# Shaping a minibinder against dephospho-CoA kinase

The target is dephospho-CoA kinase from Lactobacillales, the enzyme that performs the last step of coenzyme A synthesis. The binding site is a largely helical surface, with some loop and strand, where charged side chains mix with hydrophobic ones.

Target sequence: MPKSREGIAIAHVLGLTGGIASGKSTVSRYFKESGFPVIDADVIARKVMEPGEPAYLKVIEHFGQEILNKDRSINRKKLGNIVFNDSEKLRQLNALVQKEIFTEIMKKKRELSQNEHKLIVLDIPLLYEAGYDKAVDEVMVVYVDYSTQLSRLKKRDQLAEGAAVKRIEAQEPLKSKKDKADVVIDNSGSREQTKRQIDDWLTENDYSSPL

The starting design is a 94-residue minibinder: MRRFIERLEAVIARIDELSAEEKEREALRFREELAPGAEGEERRLILDVARDARQQAGFLRGRGEMPEEDARLWARNFRRAMERLLRRAREAAR

In silico complex, binder last:
Amino acid sequence: MPKSREGIAIAHVLGLTGGIASGKSTVSRYFKESGFPVIDADVIARKVMEPGEPAYLKVIEHFGQEILNKDRSINRKKLGNIVFNDSEKLRQLNALVQKEIFTEIMKKKRELSQNEHKLIVLDIPLLYEAGYDKAVDEVMVVYVDYSTQLSRLKKRDQLAEGAAVKRIEAQEPLKSKKDKADVVIDNSGSREQTKRQIDDWLTENDYSSPL
Amino acid sequence: MRRFIERLEAVIARIDELSAEEKEREALRFREELAPGAEGEERRLILDVARDARQQAGFLRGRGEMPEEDARLWARNFRRAMERLLRRAREAAR
């Protein structure tokens, strides 16, 4: 195992991802309940857009104060209207926000690494699409086959099949993510079957309690 | 598939020497020169190479004051990603 300059072992960083309706949140929750630190990329994305935060400040600097509500929160409708038919402005907004999300995720990773954790989980829905597979030691994909993914999405969101297919196809195919992943958790069965796979992986890699 | 494999091998051989601009030019070559003549799995693999190269170029240009440890991990993982795609391309060519 690599060691820090002070002899403390460097934490292993696991990127956790999946696809729409694959059940990634079940796996993320189980890691949290098992006591492992989990960095939730969606929580961070909301945090960096809070008043006074770095992404918030850069967005206001770029688009002007007219996009603010009276309470100084960003008016998402006004901002959306500004970028709606202007692909260059949309690209600029995404670049500003994604950079700040990345910075905050890496900061939290470093802070947790300094606290002697053996394993840190980065919960990132669009891990491959945003390039975060480059920032982690291993990628774990929560997988279900296409028919299960489609069936679960249709039931969850009460969608006709065509609409559900369009939503699945808006993301990189889950099978492609599975083929690239270091670890695959099959979430087609019961919660207990999913937990067992995670427990087996934790045991095989000695990530449970130190003693 | 042979042209793709040979091109990808050339990129991997120089992967740590290529600048951000050179990596972006390679991404464009894969997307514009190789992908249009490909179908199915080959086309998917070519587009994946192009995407990963463009992401790496963006990382290098964005620089950030990333700690050296994180930068080394990123570089290692980019090489791993390219090598995985090469292995898949060779398997598909059998």
């Amino acid at each position: 195992m690599p060691k820090s300059r002070e002899g403390i072992a460097i934490a292993h960083v696991l990127g956790l991802t999946g696809g729409i309706a694959s059940g990634k949140s079940t796996v993320s929750r189980y890691f949290k309940e098992s006591g492992f630190p989990v960095i939730d990329a969606d929580v961070i994305a909301r945090k960096v857009m809070e008043p006074g935060e770095p992404a918030y400040l850069k967005v206001i600097e770029h688009f002007g104060q007219e996009i603010l509500n009276k309470d100084r929160s960003i008016n998402r409708k006004k901002l959306g209207n500004i970028v709606f038919n202007d692909s260059e402005k949309l690209r600029q907004l995404n670049a500003l926000v994604q950079k700040e999300i990345f910075t905050e995720i890496m900061k939290k990773k470093r802070e947790l690494s300094q606290n002697e954790h053996k394993l840190i989980v980065l919960d990132i829905p669009l891990l491959y699409e945003a390039g975060y597979d480059k920032a982690v030691d291993e990628v774990m994909v929560v997988y279900v086959d296409y028919s299960t993914q489609l069936s679960r999405l249709k039931k969850r969101d009460q969608l006709a099949e065509g609409a559900a297919v369009k939503r699945i196809e808006a993301q990189e195919p889950l099978k492609s993510k599975k083929d690239k992943a270091d670890v695959v958790i099959d979430n087609s069965g019961s919660r207990e079957q999913t937990k067992r796979q995670i427990d087996d992986w934790l045991t095989e890699n000695d990530y449970s309690s130190p003693l | 598939m042979r042209r793709f494999i040979e091109r990808l091998e050339a990129v991997i051989a120089r992967i740590d020497e290529l600048s951000a601009e050179e990596k972006e030019r390679e991404a464009l070559r894969f997307r514009e020169e190789l992908a249009p003549g490909a179908e199915g799995e080959e086309r998917r693999l070519i587009l994946d190479v192009a995407r990963d190269a463009r992401q790496q170029a963006g990382f290098l240009r964005g620089r950030g004051e990333m700690p050296e440890e994180d930068a080394r991990l990123w570089a290692r993982n980019f090489r791993r990603a390219m090598e995985r795609l090469l292995r898949r391309a060779r398997e598909a060519a059998r």

All structures and binding changes described here are computational predictions, not experimental observations. Each trial makes one or more substitutions in the reference, meaning the best design so far.

## The binder's third and fourth helices

Does the variant with P67S, N77R and R88L still hold onto the target as well as before? No, it is predicted to hold far less well. In the reference, binder Pro67 rests against target Arg110, binder Asn77 hydrogen-bonds to the backbone of target Lys134 and Val136, and binder Arg88 only grazes the site. The variant cannot be placed reliably, so no single substitution can be blamed.

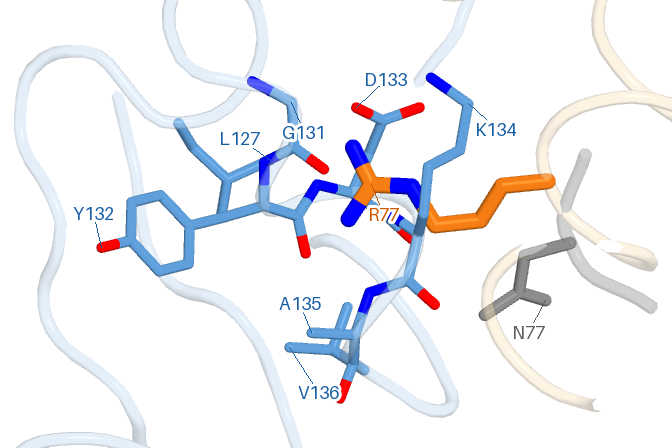
N77R overlaid on the reference pose, with the old side chain gray, the new one orange and target residues, including Lys134 and Val136, blue. Here and below, any dashes link polar atoms that lie close in one sampled model; a bond that most other predictions lack is treated as absent in the text.

If I introduce R44E, does binding go down? Yes, predicted binding drops. Neither arginine nor glutamate at this third-helix position keeps a steady contact with the target. Binder Asp48 no longer sits near the like charge of target Glu172, which should if anything help, so the contacts do not explain the loss.

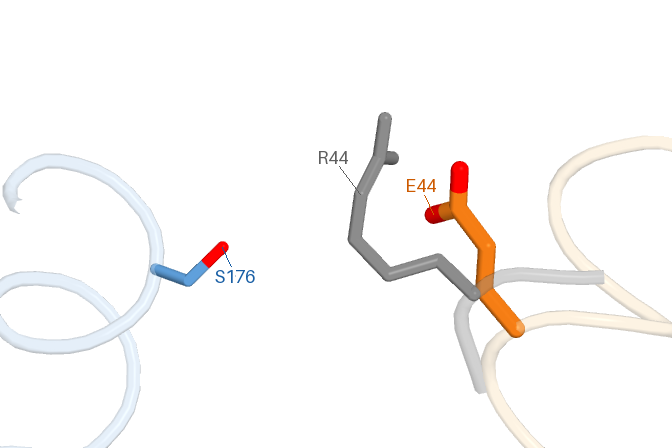
R44E beside target Ser176.

Would a variant with L73F, R80L and R88K bind better or worse than the reference? Far worse, by prediction, with no dependable bound arrangement. Binder Leu73 normally nestles against target Ala135 and Val136, while the replaced arginines hardly reach the target. A rigid phenylalanine ring may fit poorly there, though this trial does not isolate it.

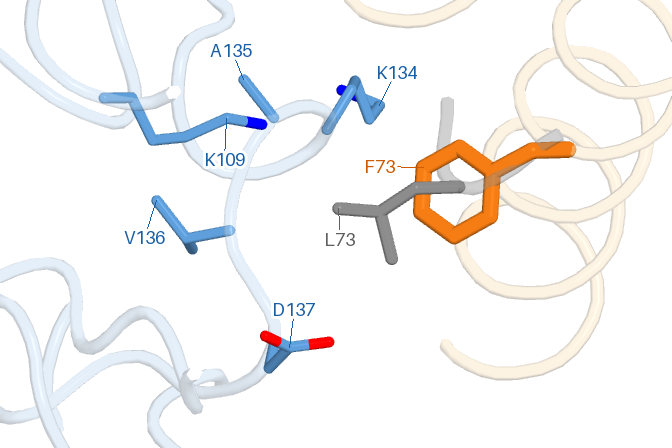
L73F overlaid on the reference pose, near target Ala135 and Val136.

Is the hold as good with R51V, L73E and N77R? No, the modelled hold is far weaker, and the binder's placement becomes uncertain. Valine cannot keep the salt bridge from binder Arg51 to target Glu172, glutamate puts a charge at binder Leu73's hydrophobic contact, and arginine replaces the backbone-binding amide of binder Asn77. Any of these could contribute.

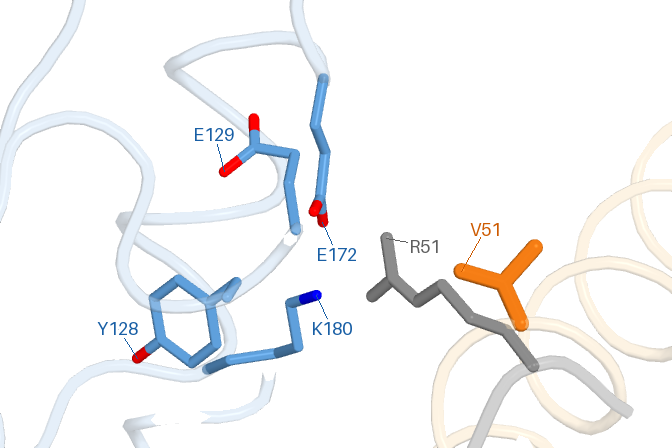
R51V overlaid on the reference pose, near target Glu172 and Lys180.

So if I introduce R51Q, does binding go down? No, it is predicted to go up, and this variant becomes the reference. Binder Arg51 pairs with target Glu172 but also lies near the positive charge of target Lys180. Neutral glutamine instead hydrogen-bonds to the backbone of target Tyr128. That bond and the relief from repulsion plausibly outweigh the lost salt bridge.

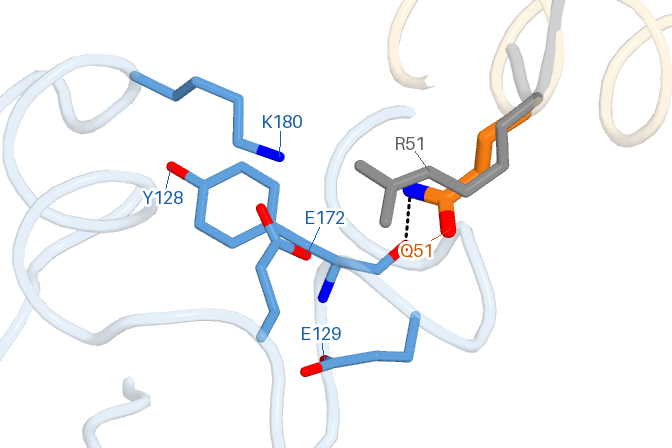
R51Q among target Tyr128, Glu129, Glu172 and Lys180.

## Around target Ser176 and Lys134

Would R44E bind better or worse than this new reference? Worse, according to the prediction. Binder Arg44 now lies against target Ser176, hydrogen-bonds to it and forms a salt bridge with target Asp179. Glutamate keeps none of this, and binder Glu65 also loses its pairing with target Lys99. These losses may contribute, although R44E also hurts the starting design, where the arginine has no steady partner.

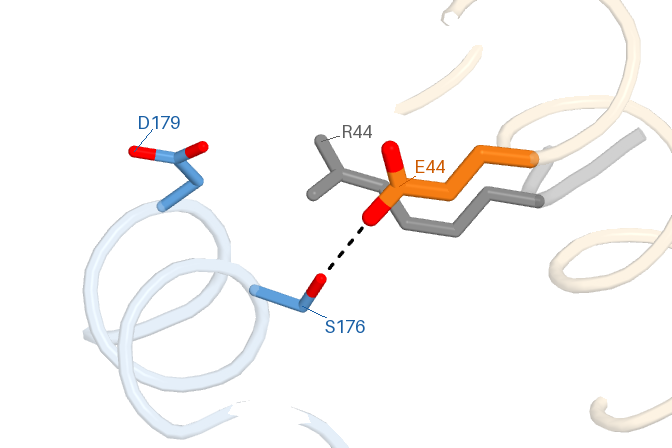
R44E near target Ser176 and Asp179.

Does the R44Y variant hold on as well as the reference? No, it is expected to hold far less well, and no convincing complex emerges. Tyrosine can hydrogen-bond, but it has no positive charge to offer target Asp179. The contacts do not explain why it costs more than glutamate.

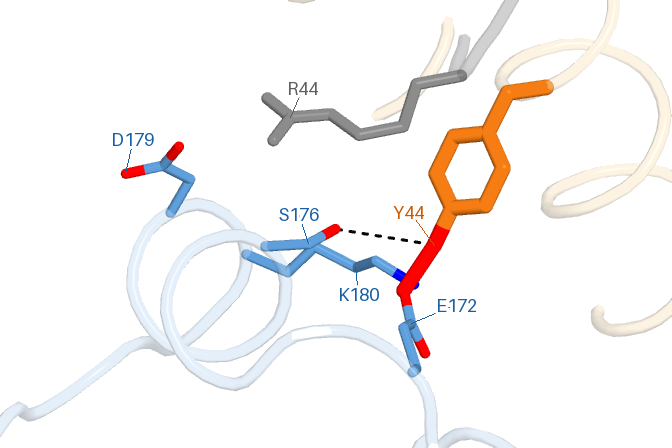
R44Y near target Glu172, Ser176, Asp179 and Lys180.

If I combine D52K, F78L and R88L, does binding fall? Yes, computed binding falls steeply, leaving no trustworthy placement. Binder Asp52 forms a salt bridge with target Lys134, whereas binder Phe78 and Arg88 only brush the surface. Lysine at position 52 might suit nearby target Asp133, but it would confront Lys134 with a like charge. That makes it a suspect, though it is not tested alone.

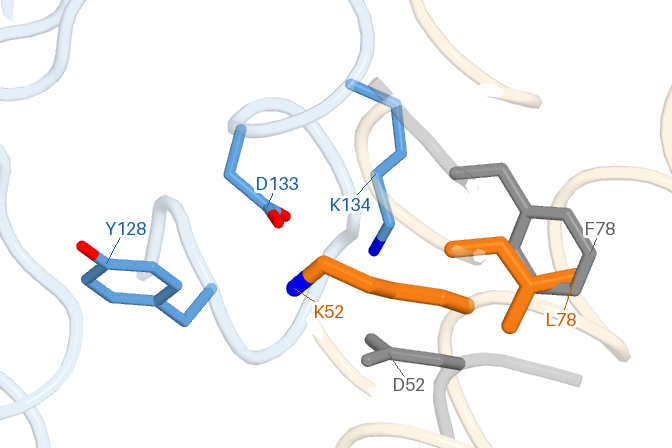
D52K and F78L overlaid on the reference pose, near target Asp133 and Lys134.

Would R44T, D48M and Q55Y together bind better or worse? Far worse, in the prediction, with no clear way of docking. Binder Gln55 hydrogen-bonds to target Lys134 and to the backbone of target Tyr128 and Glu129, an arrangement that bulky tyrosine is unlikely to reproduce. Threonine also gives up binder Arg44's salt bridge. Any benefit from removing binder Asp48's charge near target Glu172 appears overwhelmed.

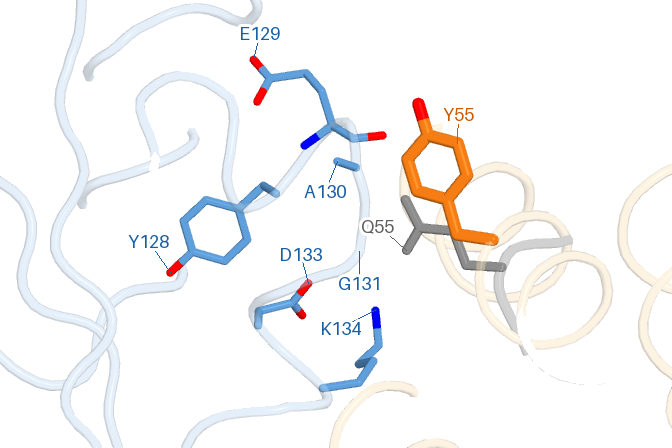
Q55Y overlaid on the reference pose, near target Tyr128, Glu129 and Lys134.

Does the binder hold on as well with D48E, R54K and Q55H? No, its predicted hold is weaker. Binder Glu48 just skims target Lys180, and binder position 54 has no lasting contact before or after. Binder His55 leans on target Ala130 and Gly131 but loses glutamine's hydrogen bonds, the likeliest cost among these substitutions.

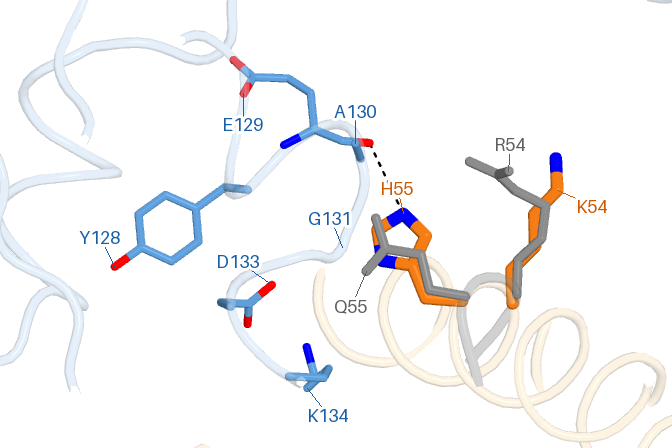
Q55H and R54K near target Tyr128, Glu129, Ala130 and Gly131.

## The binder's connecting loop and flanking helices

If I introduce D70P, does binding go down? Yes, it is predicted to drop sharply, and the bound position is unresolved. Binder Asp70, early in the fourth helix, forms a salt bridge with target Lys109. Proline removes that charge and constrains the backbone, and either effect could unsettle this end of the interface.

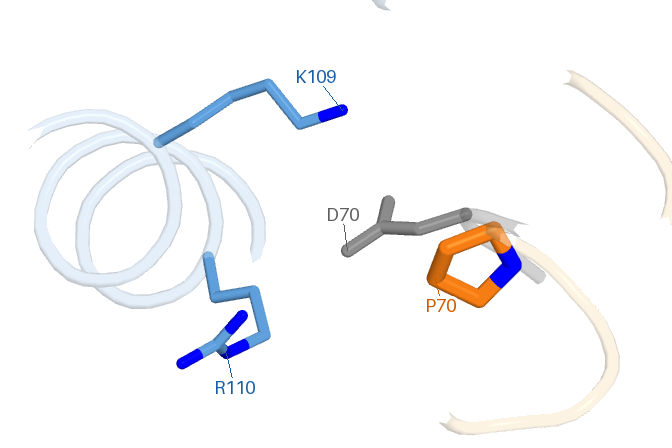
D70P overlaid on the reference pose, near target Lys109 and Arg110.

Would the variant with R44E, P67V and A75E bind better or worse than the reference? Better, by prediction, and all three substitutions are carried forward. Binder Glu44 keeps a hydrogen bond to target Ser176 but gives up the salt bridge to target Asp179. Binder Val67 touches target Arg110 as proline does, binder position 75 makes no steady contact, and binder Trp74 loses touch with target Ala135.

These contacts do not explain the gain. Since R44E alone is unfavorable in both of its trials, the benefit presumably comes from its companions or from the combination.

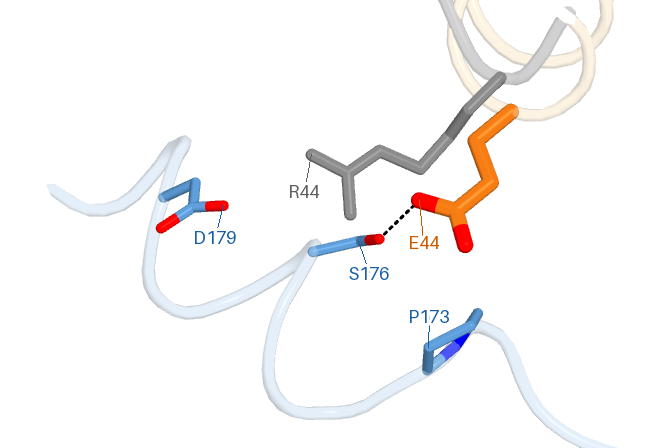
R44E near target Pro173, Ser176 and Asp179.

## Around target Val136 and Asp182

Does the variant with K23Y, G62N and N77R still hold on as well? Yes, it is predicted to hold even better, and it becomes the reference. Binder Tyr23 has no steady target contact, and binder Asn62 only grazes target Lys99. Binder Arg77 lies against target Lys134, as asparagine does, but its longer, charged side chain bonds to the backbone of target Asp133, Val136 and Asp137 and forms a salt bridge with target Asp182. Binder Arg80 now pairs with that aspartate too.

This network is a plausible source of the gain. However, N77R is never tested alone, and it also appears in two earlier combinations with far weaker predicted binding.

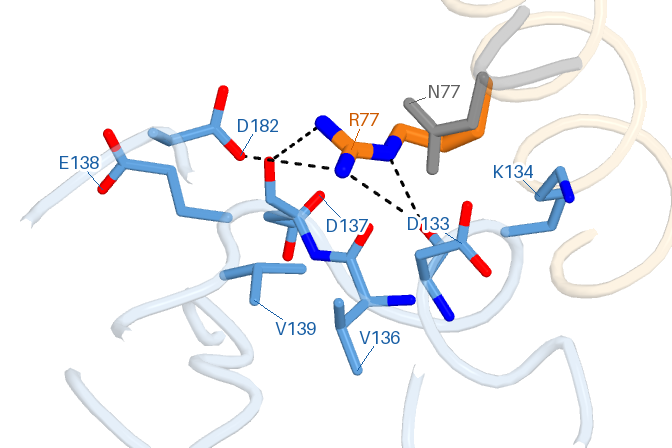
N77R among target Asp133, Lys134, Val136, Asp137 and Asp182.

So if I introduce R84E, does binding go down? No, predicted binding holds about steady, and the reference keeps its arginine. Glutamate loses binder Arg84's hydrogen bond to the backbone of target Lys180 and its salt bridge with target Asp182, while binder Asp48 gains contact with that lysine. Perhaps binder Arg77 and Arg80 already satisfy the target aspartate.

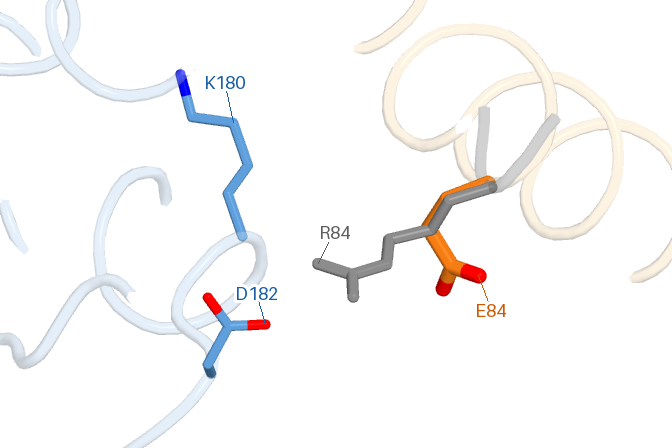
R84E near target Lys180 and Asp182.

Would Q55N, L73Y and R88L make the design bind better or worse? Worse, as modelled. Binder Tyr73 extends leucine's contacts to target Met106 and Asp137 and adds hydrogen bonds, and binder Leu88 settles against target Asp179. But binder Asn55 loses glutamine's network, making a backbone hydrogen bond with target Gln98 instead.

Elsewhere, binder Val67, Asp70 and Trp74 each lose a contact, and binder Arg31 and Glu41 approach the like charges of target Arg91 and Asp179. The binder seems to shift, at a cost that the local gains do not repay.

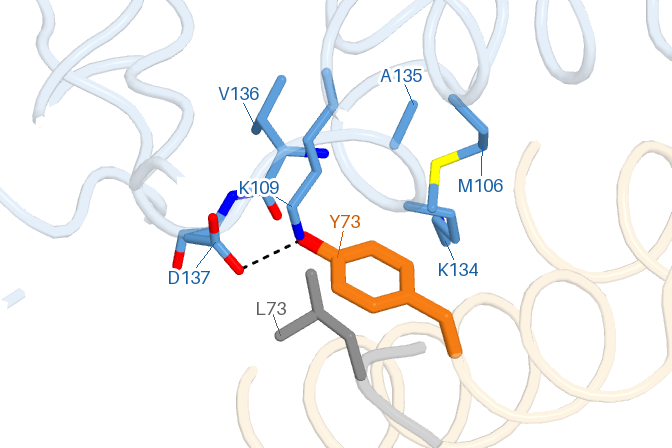
L73Y among target Met106, Ala135, Val136 and Asp137.

## The side chains surrounding target Lys134

Does the F78D variant hold onto the target as well as before? No, it is expected to hold less well. Both phenylalanine and aspartate touch target Lys134, but aspartate forms no salt bridge despite its opposite charge. Binder Asp52 is no longer close to target Asp133, yet that relief does not rescue the design. The aromatic ring may better cover the lysine's hydrocarbon stem or support the binder's own fold.

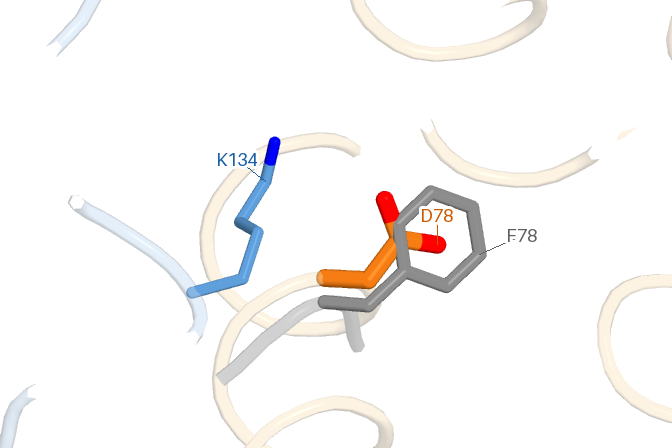
F78D beside target Lys134.

If I introduce D52R, Q55N and W74L, does binding go down? Yes, computed binding drops heavily, with no credible docking. All three original binder residues contact target Lys134, and binder Trp74 also lies against target Phe102 and Gly131. Reversing a charge, shortening an amide and shrinking a large ring probably dismantle this cluster, though their shares cannot be separated.

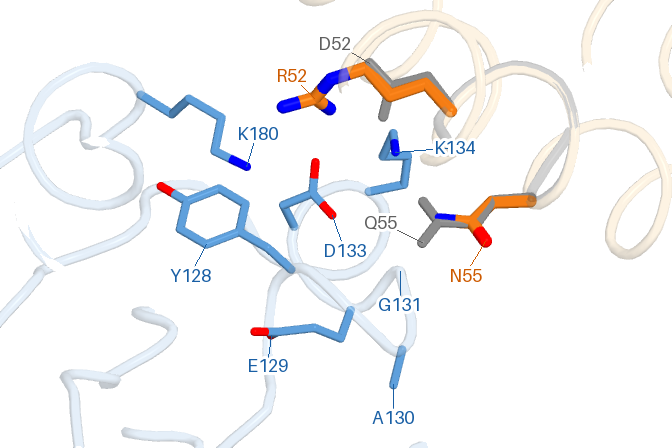
Q55N and D52R overlaid on the reference pose, near target Tyr128, Asp133 and Lys134.

Would the variant with D52V, L73V and R84D bind better or worse than the reference? Far worse, the prediction says, and its position on the target is uncertain. Binder Val52 cannot form the salt bridge to target Lys134, and binder Val73 has less reach toward target Ala135 and Val136. Because binder position 84 tolerates glutamate, the valines are the stronger suspects, although aspartate need not behave the same way.

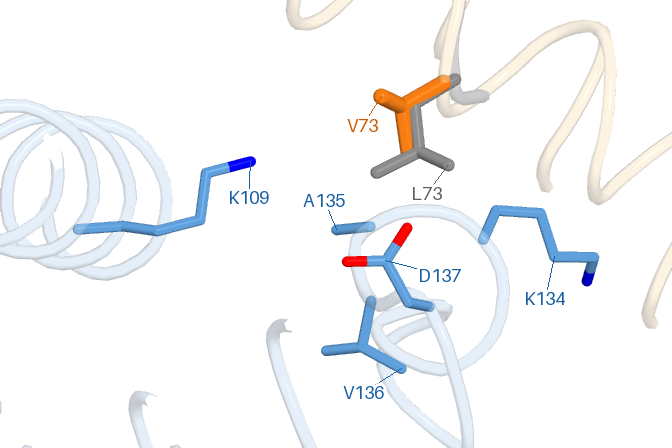
L73V overlaid on the reference pose, near target Ala135 and Val136.

## The whole interface

The best design overall carries K23Y, R44E, R51Q, G62N, P67V, A75E and N77R. It is predicted to bind far better than the starting design, and its interface is modelled with confidence.

Its sequence is: MRRFIERLEAVIARIDELSAEEYEREALRFREELAPGAEGEERELILDVAQDARQQAGFLRNRGEMVEEDARLWERRFRRAMERLLRRAREAAR

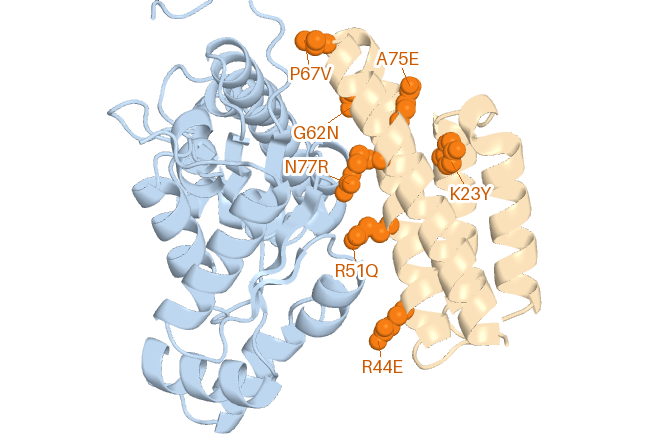
The final complex, with the target pale blue, the binder pale orange and side chains that differ from the start as orange spheres.

What does this target want from a binder? The predictions favor surrounding target Lys134 with an acid at binder position 52, glutamine at 55 and aromatic rings at 74 and 78. They also favor hydrogen bonds to the target's exposed backbone, from binder Gln51, Gln55 and, in a suitable background, Arg77. Of all the retained substitutions, only R51Q shows a predicted gain on its own.

Around that center, the favored design sets binder Leu73 against target Ala135 and Val136, and binder Met66 and Trp74 against target Phe102. Binder Glu65, Glu69 and Asp70 meet the basic patch of target Lys99, Lys109 and Arg110. Binder arginines at 77, 80 and 84 meet target Asp182, though the last appears dispensable.

The predictions disfavor proline at binder position 70, aspartate at 78, and a lone change to tyrosine or glutamate at 44. Every combination that replaces binder Asp52, Gln55, Leu73 or Trp74 also lowers predicted binding, which argues for keeping them, although none is tested in isolation.